The site on this bacterial antitoxin poses a mixed chemical problem. Its helices carry leucines and phenylalanines among charged side chains, and a short strand offers backbone groups for hydrogen bonding. A binder has to cover the greasy parts while finding partners for any polar groups it takes away from water.

The target sequence is MHLSQDIKPISYLKAKTADVINSVTENQRSIIITQNGEAKAVVQDIKSYENLQNSLNLLKLIVQSENDINSGNTTEQEQMFNDLEKKLFE

The starting design, a minibinder of 69 residues, is DAPRRTFRWSRALGEAILEALRASGLSPDVAREILARLDRVGGPFHEFLREALSSDEPRSLLEEIARNV

The two are predicted to dock like this:
Amino acid sequence: MHLSQDIKPISYLKAKTADVINSVTENQRSIIITQNGEAKAVVQDIKSYENLQNSLNLLKLIVQSENDINSGNTTEQEQMFNDLEKKLFE
Amino acid sequence: DAPRRTFRWSRALGEAILEALRASGLSPDVAREILARLDRVGGPFHEFLREALSSDEPRSLLEEIARNV
Repeated sequence: MHLSQDIKPISYLKAKTADVINSVTENQRSIIITQNGEAKAVVQDIKSYENLQNSLNLLKLIVQSENDINSGNTTEQEQMFNDLEKKLFE
Repeated sequence: DAPRRTFRWSRALGEAILEALRASGLSPDVAREILARLDRVGGPFHEFLREALSSDEPRSLLEEIARNV
């Protein structure tokens, strides 16, 4: 984050909307929007937003998988893939 | 009798893979190929993660699954 380039007042967003959108999408950087000297919003490109959400989903899956393994809520590998194939193509 | 055939997988992981493949809109042939790659990697999710942390191919596959969950 570059403070002088990545933090803009809301008046900048209103006046330079396209510049804000192009900046976040072309550079994959977030812009923090301030109002009355307080950080109020973030403008972020959709690609970075999706990557963050995917990383969070993966972390949740890791935790859930650990809980399943520790509690025995598991399926033998051959049966698991056979079940997946059956459900997917029915 | 392959060692991967005796491994046990989390039911949560199995359901996540199913939902990701259903949501992806992939053709049946592509979905079957992804399942075959996951089966060939084998082993518990921890071993798959360990491989993904140490090589690009399993990491790419994990990222594709996460993108569709």

All structures and outcomes here are computed rather than measured, with each effect coming from a comparison of predicted interfaces. Each mutant is made from the running best, initially the starting design, and is judged against it. Replacements are always in the binder.

## Mutant 1: A16L and R22W

For the A16L and R22W mutant, predicted affinity for the target falls sharply. Both positions lie in the binder's second helix, where A16 rests against target L61 and R22 hydrogen-bonds to the backbone of target K87. The mutant cannot be placed with confidence, so its contacts are unknown. Leucine might crowd the space alanine fills, and tryptophan lacks arginine's flexible reach, but the two effects cannot be separated.

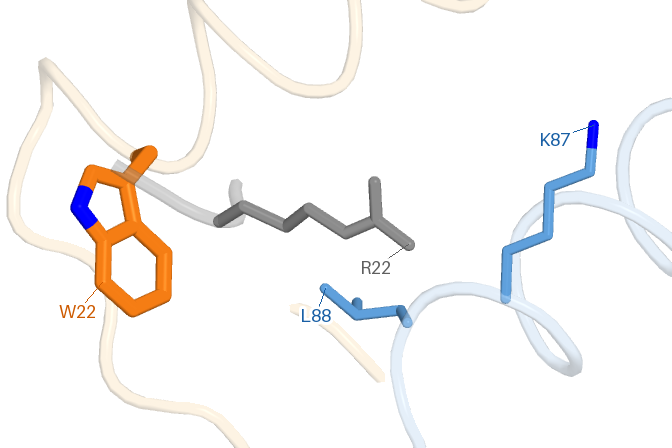
R22W near target K87 and L88, with the mutant laid onto the earlier pose, the old side chain in gray, the new one in orange and target residues in blue. Only one of the repeated predictions is pictured each time, with dashes for its possible hydrogen bonds; only those that persist from model to model count as bonds in the text.

## Mutant 2: R8H and R32Y

The complex with the R8H and R32Y mutant is predicted to be weaker than that of the running best. R8, in the binder's strand, hydrogen-bonds to target T74 and lies against T74 and T75. R32, in the third helix, forms a salt bridge with target E85 and touches F89. No reliable pose emerges. Either replacement could be costly, since each removes a long, positively charged side chain.

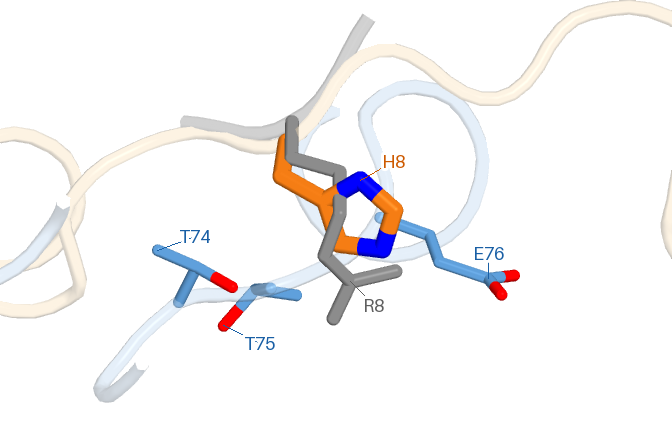
R8H beside target T74, T75 and E76.

## Mutant 3: F7L and L21Q

With F7L and L21Q, the design is expected to bind the target much worse. F7, in the loop before the binder's strand, makes a backbone hydrogen bond with target Q77, while L21 in the second helix covers target L88. Leucine could in principle keep that backbone bond, whereas glutamine puts a polar amide against a greasy partner. That suggests a cause, but the pose is uncertain and neither replacement is isolated.

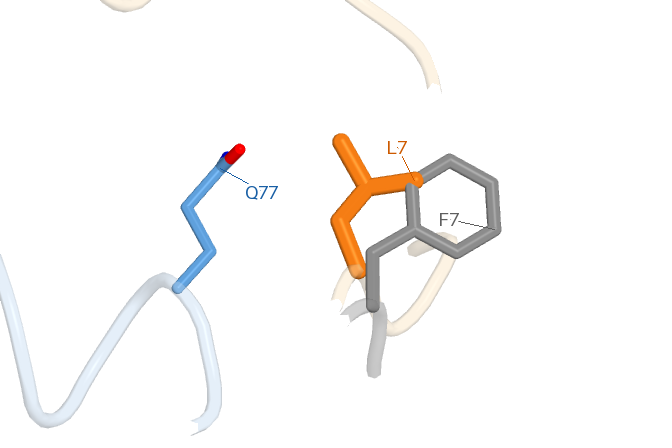
F7L beside target Q77.

## Mutant 4: R8S

For the R8S mutant, predicted affinity drops below that of the running best, and the placement is again unreliable. This time the cost belongs to binder position 8 alone. Serine can hydrogen-bond, but it is probably too short to reproduce the way arginine lies along target T74 and T75. The same reading fits the earlier histidine.

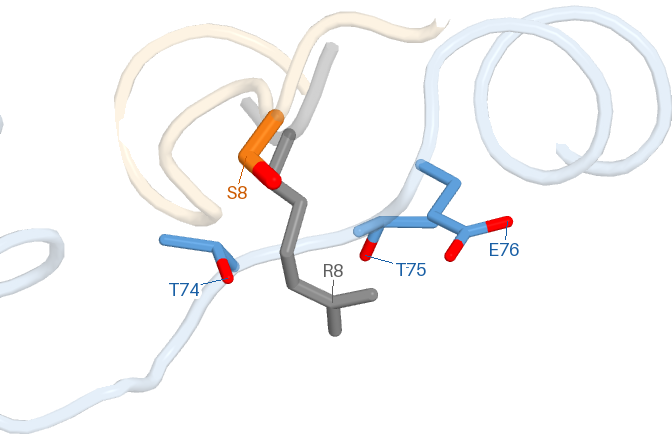
R8S with target T74, T75 and E76.

## Mutant 5: S10R and A16I

The S10R and A16I mutant forms a far weaker predicted complex. S10, in the binder's strand, nestles against target S65 and D68 and hydrogen-bonds to D68, while A16 meets target L61. Arginine might seem a natural partner for aspartate, but a charge helps only where it fits. Both replacements add bulk, so crowding is plausible, although there is no trustworthy pose to show it.

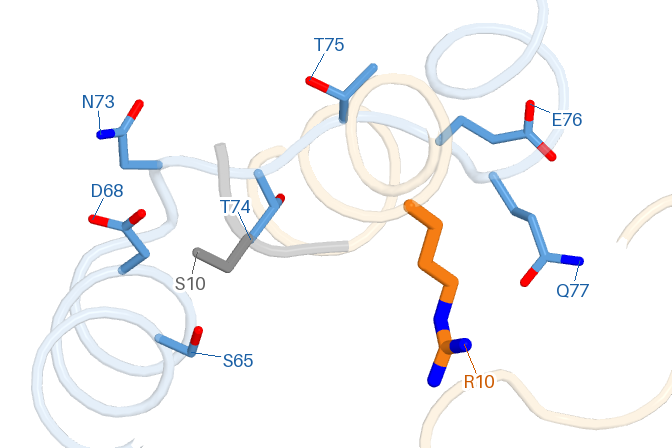
S10R near target S65, D68 and the stretch from N73 to Q77, with the mutant laid onto the earlier pose.

## Mutant 6: D39R

D39R gives a design that is expected to bind the target better. In the binder's third helix, D39 hydrogen-bonds to target Q77 and touches F81. R39 keeps the F81 contact, bonds to Q77 through the backbone, and adds salt bridges to target E78 and E85 and a hydrogen bond to N82. The likely benefit is that a positive charge now faces an acidic patch where a negative one sat before.

There is some trading, as binder R32 gives up its bridge to target E85 and binder R22 its bond to target K87. D39R is carried forward into the new running best.

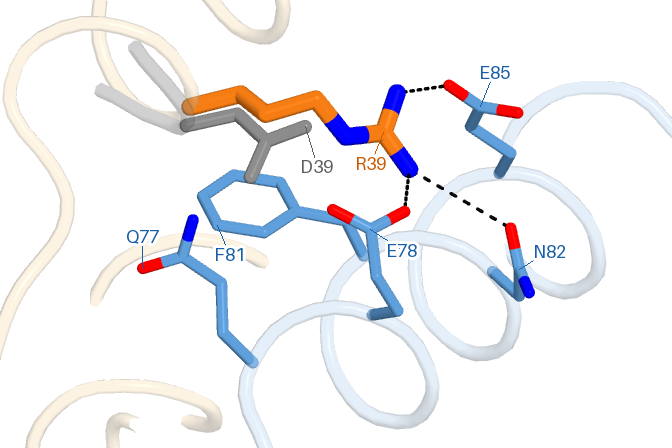
D39R among target Q77, E78, F81, N82 and E85.

## Mutant 7: S10H and L18G

For the S10H and L18G mutant, computed affinity falls steeply. Binder S10 now hydrogen-bonds to target S65 and still sits against D68, and L18, in the second helix, contacts target L84, K87 and L88. The mutant has no dependable pose. Histidine may be too large for its place, while glycine removes a hydrophobic side chain and tends to destabilize a helix.

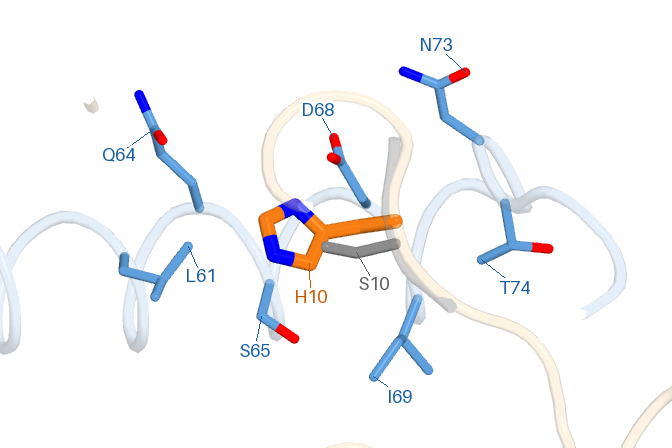
S10H with nearby target residues, including Q64, S65, D68 and N73.

## Mutant 8: L49I

The L49I mutant is predicted to bind about as tightly as the running best. L49, in the binder's fourth helix, leans on target I62, whereas isoleucine only grazes target L58. Losing the I62 contact has no clear cost, which suggests that it contributes little. The replacement is not kept.

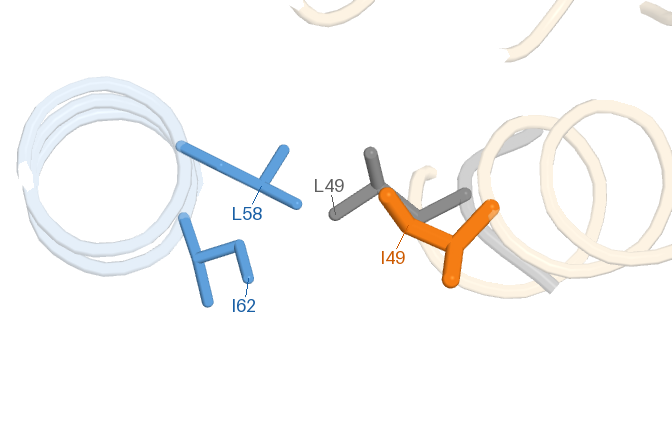
L49I near target L58 and I62.

## Mutant 9: R22E and L49Y

With R22E and L49Y, expected binding is again about the same. Binder R22 by now only brushes target K87 and L88, and glutamate just reaches L88. Tyrosine at binder position 49 keeps leucine's contact with target I62. Unless the effects cancel, both positions seem permissive, accepting a reversed charge and a larger ring. Neither replacement is kept.

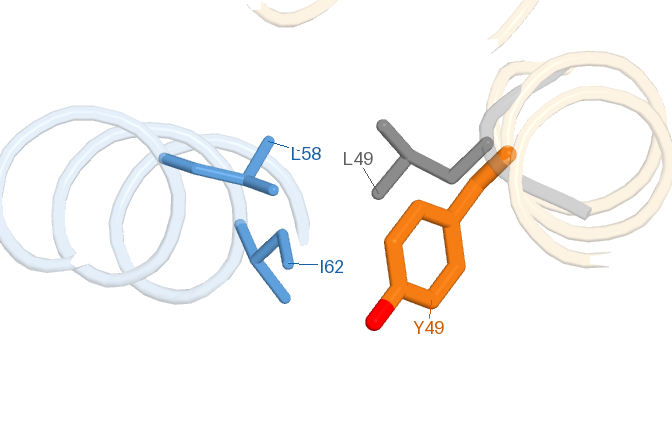
L49Y near target L58 and I62.

## Mutant 10: R11M and L13R

For the R11M and L13R mutant, predicted affinity is far lower. R11, early in the binder's second helix, uses its backbone to bond with target D68 and N73, and also lies against N73. Nearby, binder L13 meets target L61. Methionine retains the backbone groups, so a charge beside L61 looks the more suspect change, but with two replacements and an unresolved pose this is only an inference.

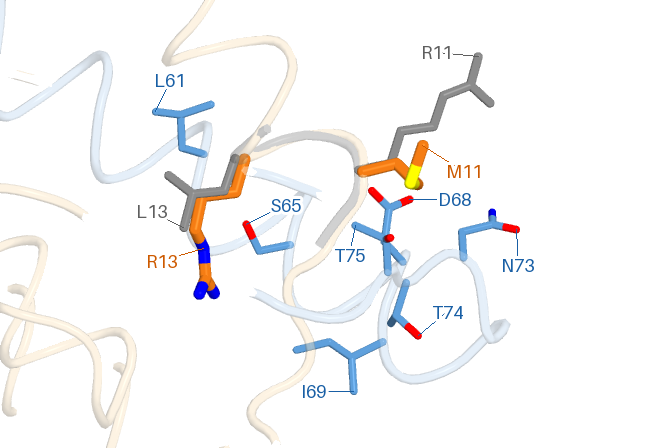
R11M and L13R with target residues including L61, S65, D68 and N73.

## Mutant 11: S10D

The modelled complex with the S10D mutant is much weaker than that of the running best, and no convincing placement is found. Here binder position 10 changes alone. Serine's hydroxyl bonds to target S65 right beside D68, so aspartate would bring two negative charges together. Repulsion may contribute, although added size would also account for the arginine and histidine mutants.

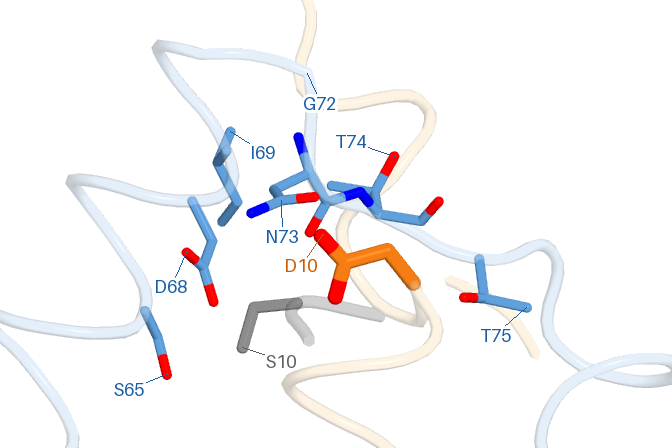
S10D near target S65, D68, N73 and their neighbors, with the mutant laid onto the earlier pose.

## Mutant 12: L38Q and R67P

Taken together, L38Q and R67P are expected to make binding much worse. L38, in the binder's third helix, sits against target F81, and R67, in the tail, hydrogen-bonds to target N54. Glutamine is a poorer match for a phenyl ring, while proline cannot donate a hydrogen bond and restricts the backbone. The pose is too uncertain to show which matters more.

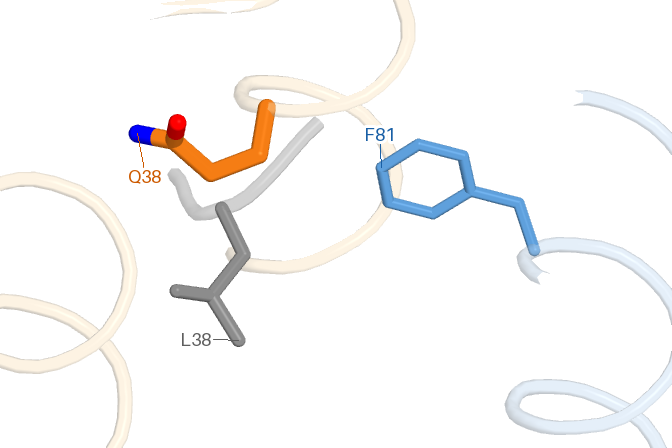
L38Q beside target F81.

## Mutant 13: S10N

For the S10N mutant, computed affinity also falls sharply, with no reliable pose. Asparagine is close to aspartate in size but neutral, so charge repulsion cannot be the whole explanation at binder position 10. Everything tried there is larger than serine. The simplest inference is that the space against target S65 and D68 suits only a very small side chain.

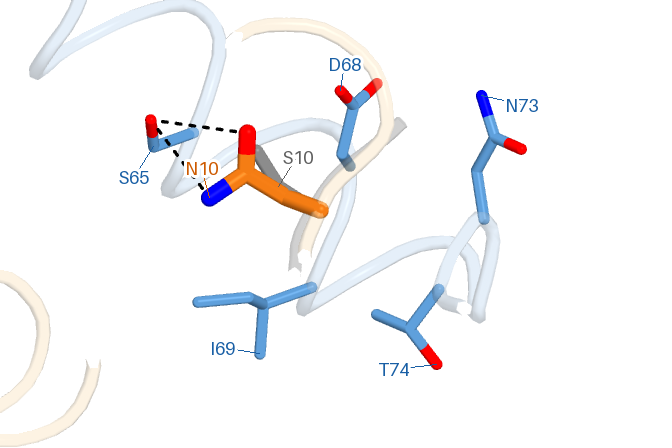
S10N among target S65, D68, I69, N73 and T74.

## Mutant 14: A12H and L38F

The complex with the A12H and L38F mutant is predicted to be about as tight as before. In the binder's second helix, A12 makes a backbone bond to target D68. Histidine keeps it, adds another hydrogen bond to D68 and lies against target Q64 and D68. Binder F38 touches target F81 just as leucine does. The extra contacts bring no net gain, perhaps because polar groups must shed water to form them. Neither replacement is kept.

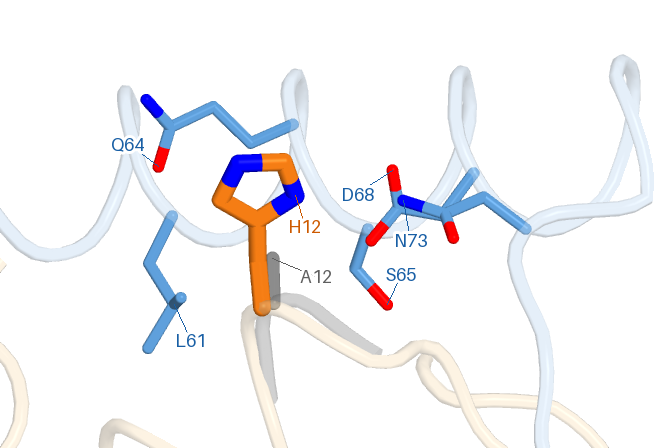
A12H with target L61, Q64, S65, D68 and N73.

## Mutant 15: P28D and R50K

With P28D and R50K, the design is expected to bind the target better. Position 28, in the binder's third helix, touches target F89 as either proline or aspartate. In the fourth helix, R50 has no consistent partner, but K50 lies against target I62 and E66 and forms a salt bridge with E66. Binder H46 and L53 also gain contacts, while binder F45 leaves target I62.

Lysine suits this spot chemically, offering a hydrocarbon stem to the isoleucine and a charged tip to the glutamate, though its contribution is not isolated. Both replacements join the running best.

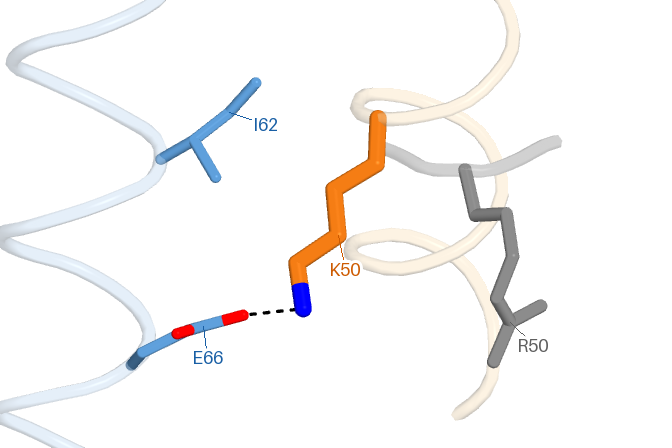
R50K beside target I62 and E66, with the old binder laid onto the new pose.

## Mutant 16: L13R

For the L13R mutant, predicted affinity drops far below that of the running best. This replacement is therefore damaging even without R11M. Binder L13 rests on target L61, and arginine probably forces a charge into hydrophobic surroundings. It could also disturb the binder's own core, and the uncertain pose leaves both explanations open.

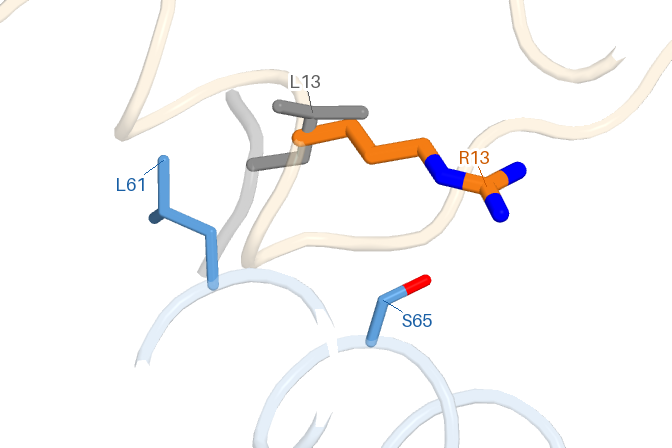
L13R near target L61 and S65.

## Mutant 17: A52M and L53A

The A52M and L53A mutant forms a tighter predicted complex than the running best. In the binder's fourth helix, A52 makes no lasting contact, while L53 touches target S55, L58, L59 and I62. Afterwards, M52 reaches target L58, and A53 keeps L58 and L59 and gains a backbone hydrogen bond to S55. Elsewhere, binder L13 loses its contact with target L61.

Moving the bulk over by one position may let the helix settle more snugly against the target's leucines. Any credit goes to the pair, and both are carried forward.

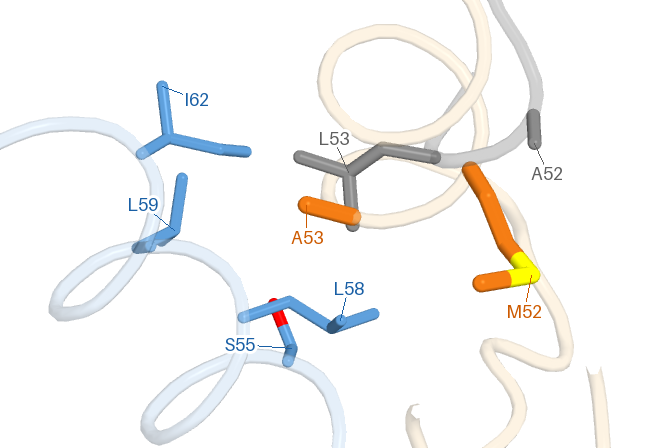
A52M and L53A against target S55, L58, L59 and I62.

## Mutant 18: W9E

W9E leaves a design that is expected to bind the target worse. W9, in the binder's strand, pairs backbone to backbone with target T75, hydrogen-bonds to Q77 and lies against Q77, M80 and F81. Glutamate preserves all of these except the F81 contact, and binder R39 loses its backbone bond to target Q77. The strand pairing survives, so the cost probably comes from exchanging a broad aromatic surface for a charge beside hydrophobic residues.

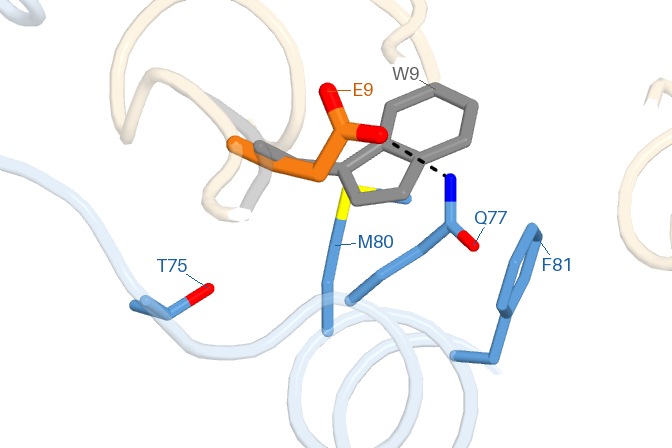
W9E with target T75, Q77, M80 and F81.

## Mutant 19: R11N and K50T

For the R11N and K50T mutant, predicted affinity falls. Binder N11 keeps arginine's backbone bonds to target D68 and N73 and adds hydrogen bonds to target N73 and T75. Binder T50, however, loses lysine's contact with target I62 and its salt bridge to E66, and binder H46 and M52 lose contacts too. The losses along the fourth helix plausibly outweigh the new bonds, although neither replacement is tested alone.

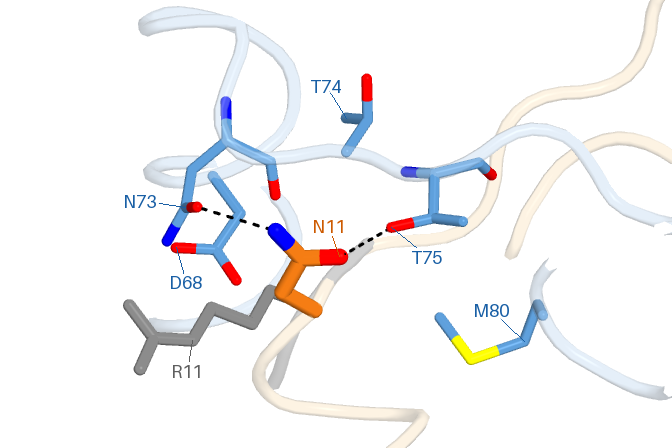
R11N among target D68, N73, T74, T75 and M80.

## What the target wants

The best design overall comes from mutant 17 and carries P28D, D39R, R50K, A52M and L53A. Its interface is modelled with confidence, and it is predicted to bind far better than the starting design.

Its sequence is DAPRRTFRWSRALGEAILEALRASGLSDDVAREILARLRRVGGPFHEFLKEMASSDEPRSLLEEIARNV

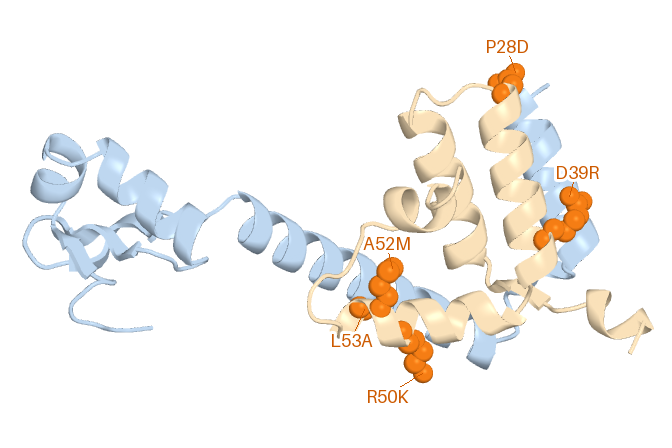
The final complex, with the target in pale blue, the binder in pale orange and the side chains that differ from the start as orange spheres.

The predictions favor a binder whose residues 7 to 12 make backbone hydrogen bonds to target D68, N73, T75 and Q77. Within that segment, they prefer a long arginine at position 8, a large aromatic at 9 against target M80 and F81, and a small serine at 10 beside target S65 and D68.

On the target's helices, they favor positive charges that reach acidic residues: arginine at binder position 39 for target E78 and E85 and, less certainly, lysine at 50 for target E66. Hydrophobic binder residues at 18, 21, 35 and 38 cover the target's surface from F81 to F89, while methionine at 52 with alanine at 53 suits target L58 and L59. Binder position 49 appears tolerant of different hydrophobic shapes.

The clearest things to avoid are a larger side chain at binder position 10, arginine at 13, glutamate at 9 and a short residue at 8. Paired replacements also argue, less directly, against bulk at 16 and against giving up hydrophobic side chains at 18, 21 and 38.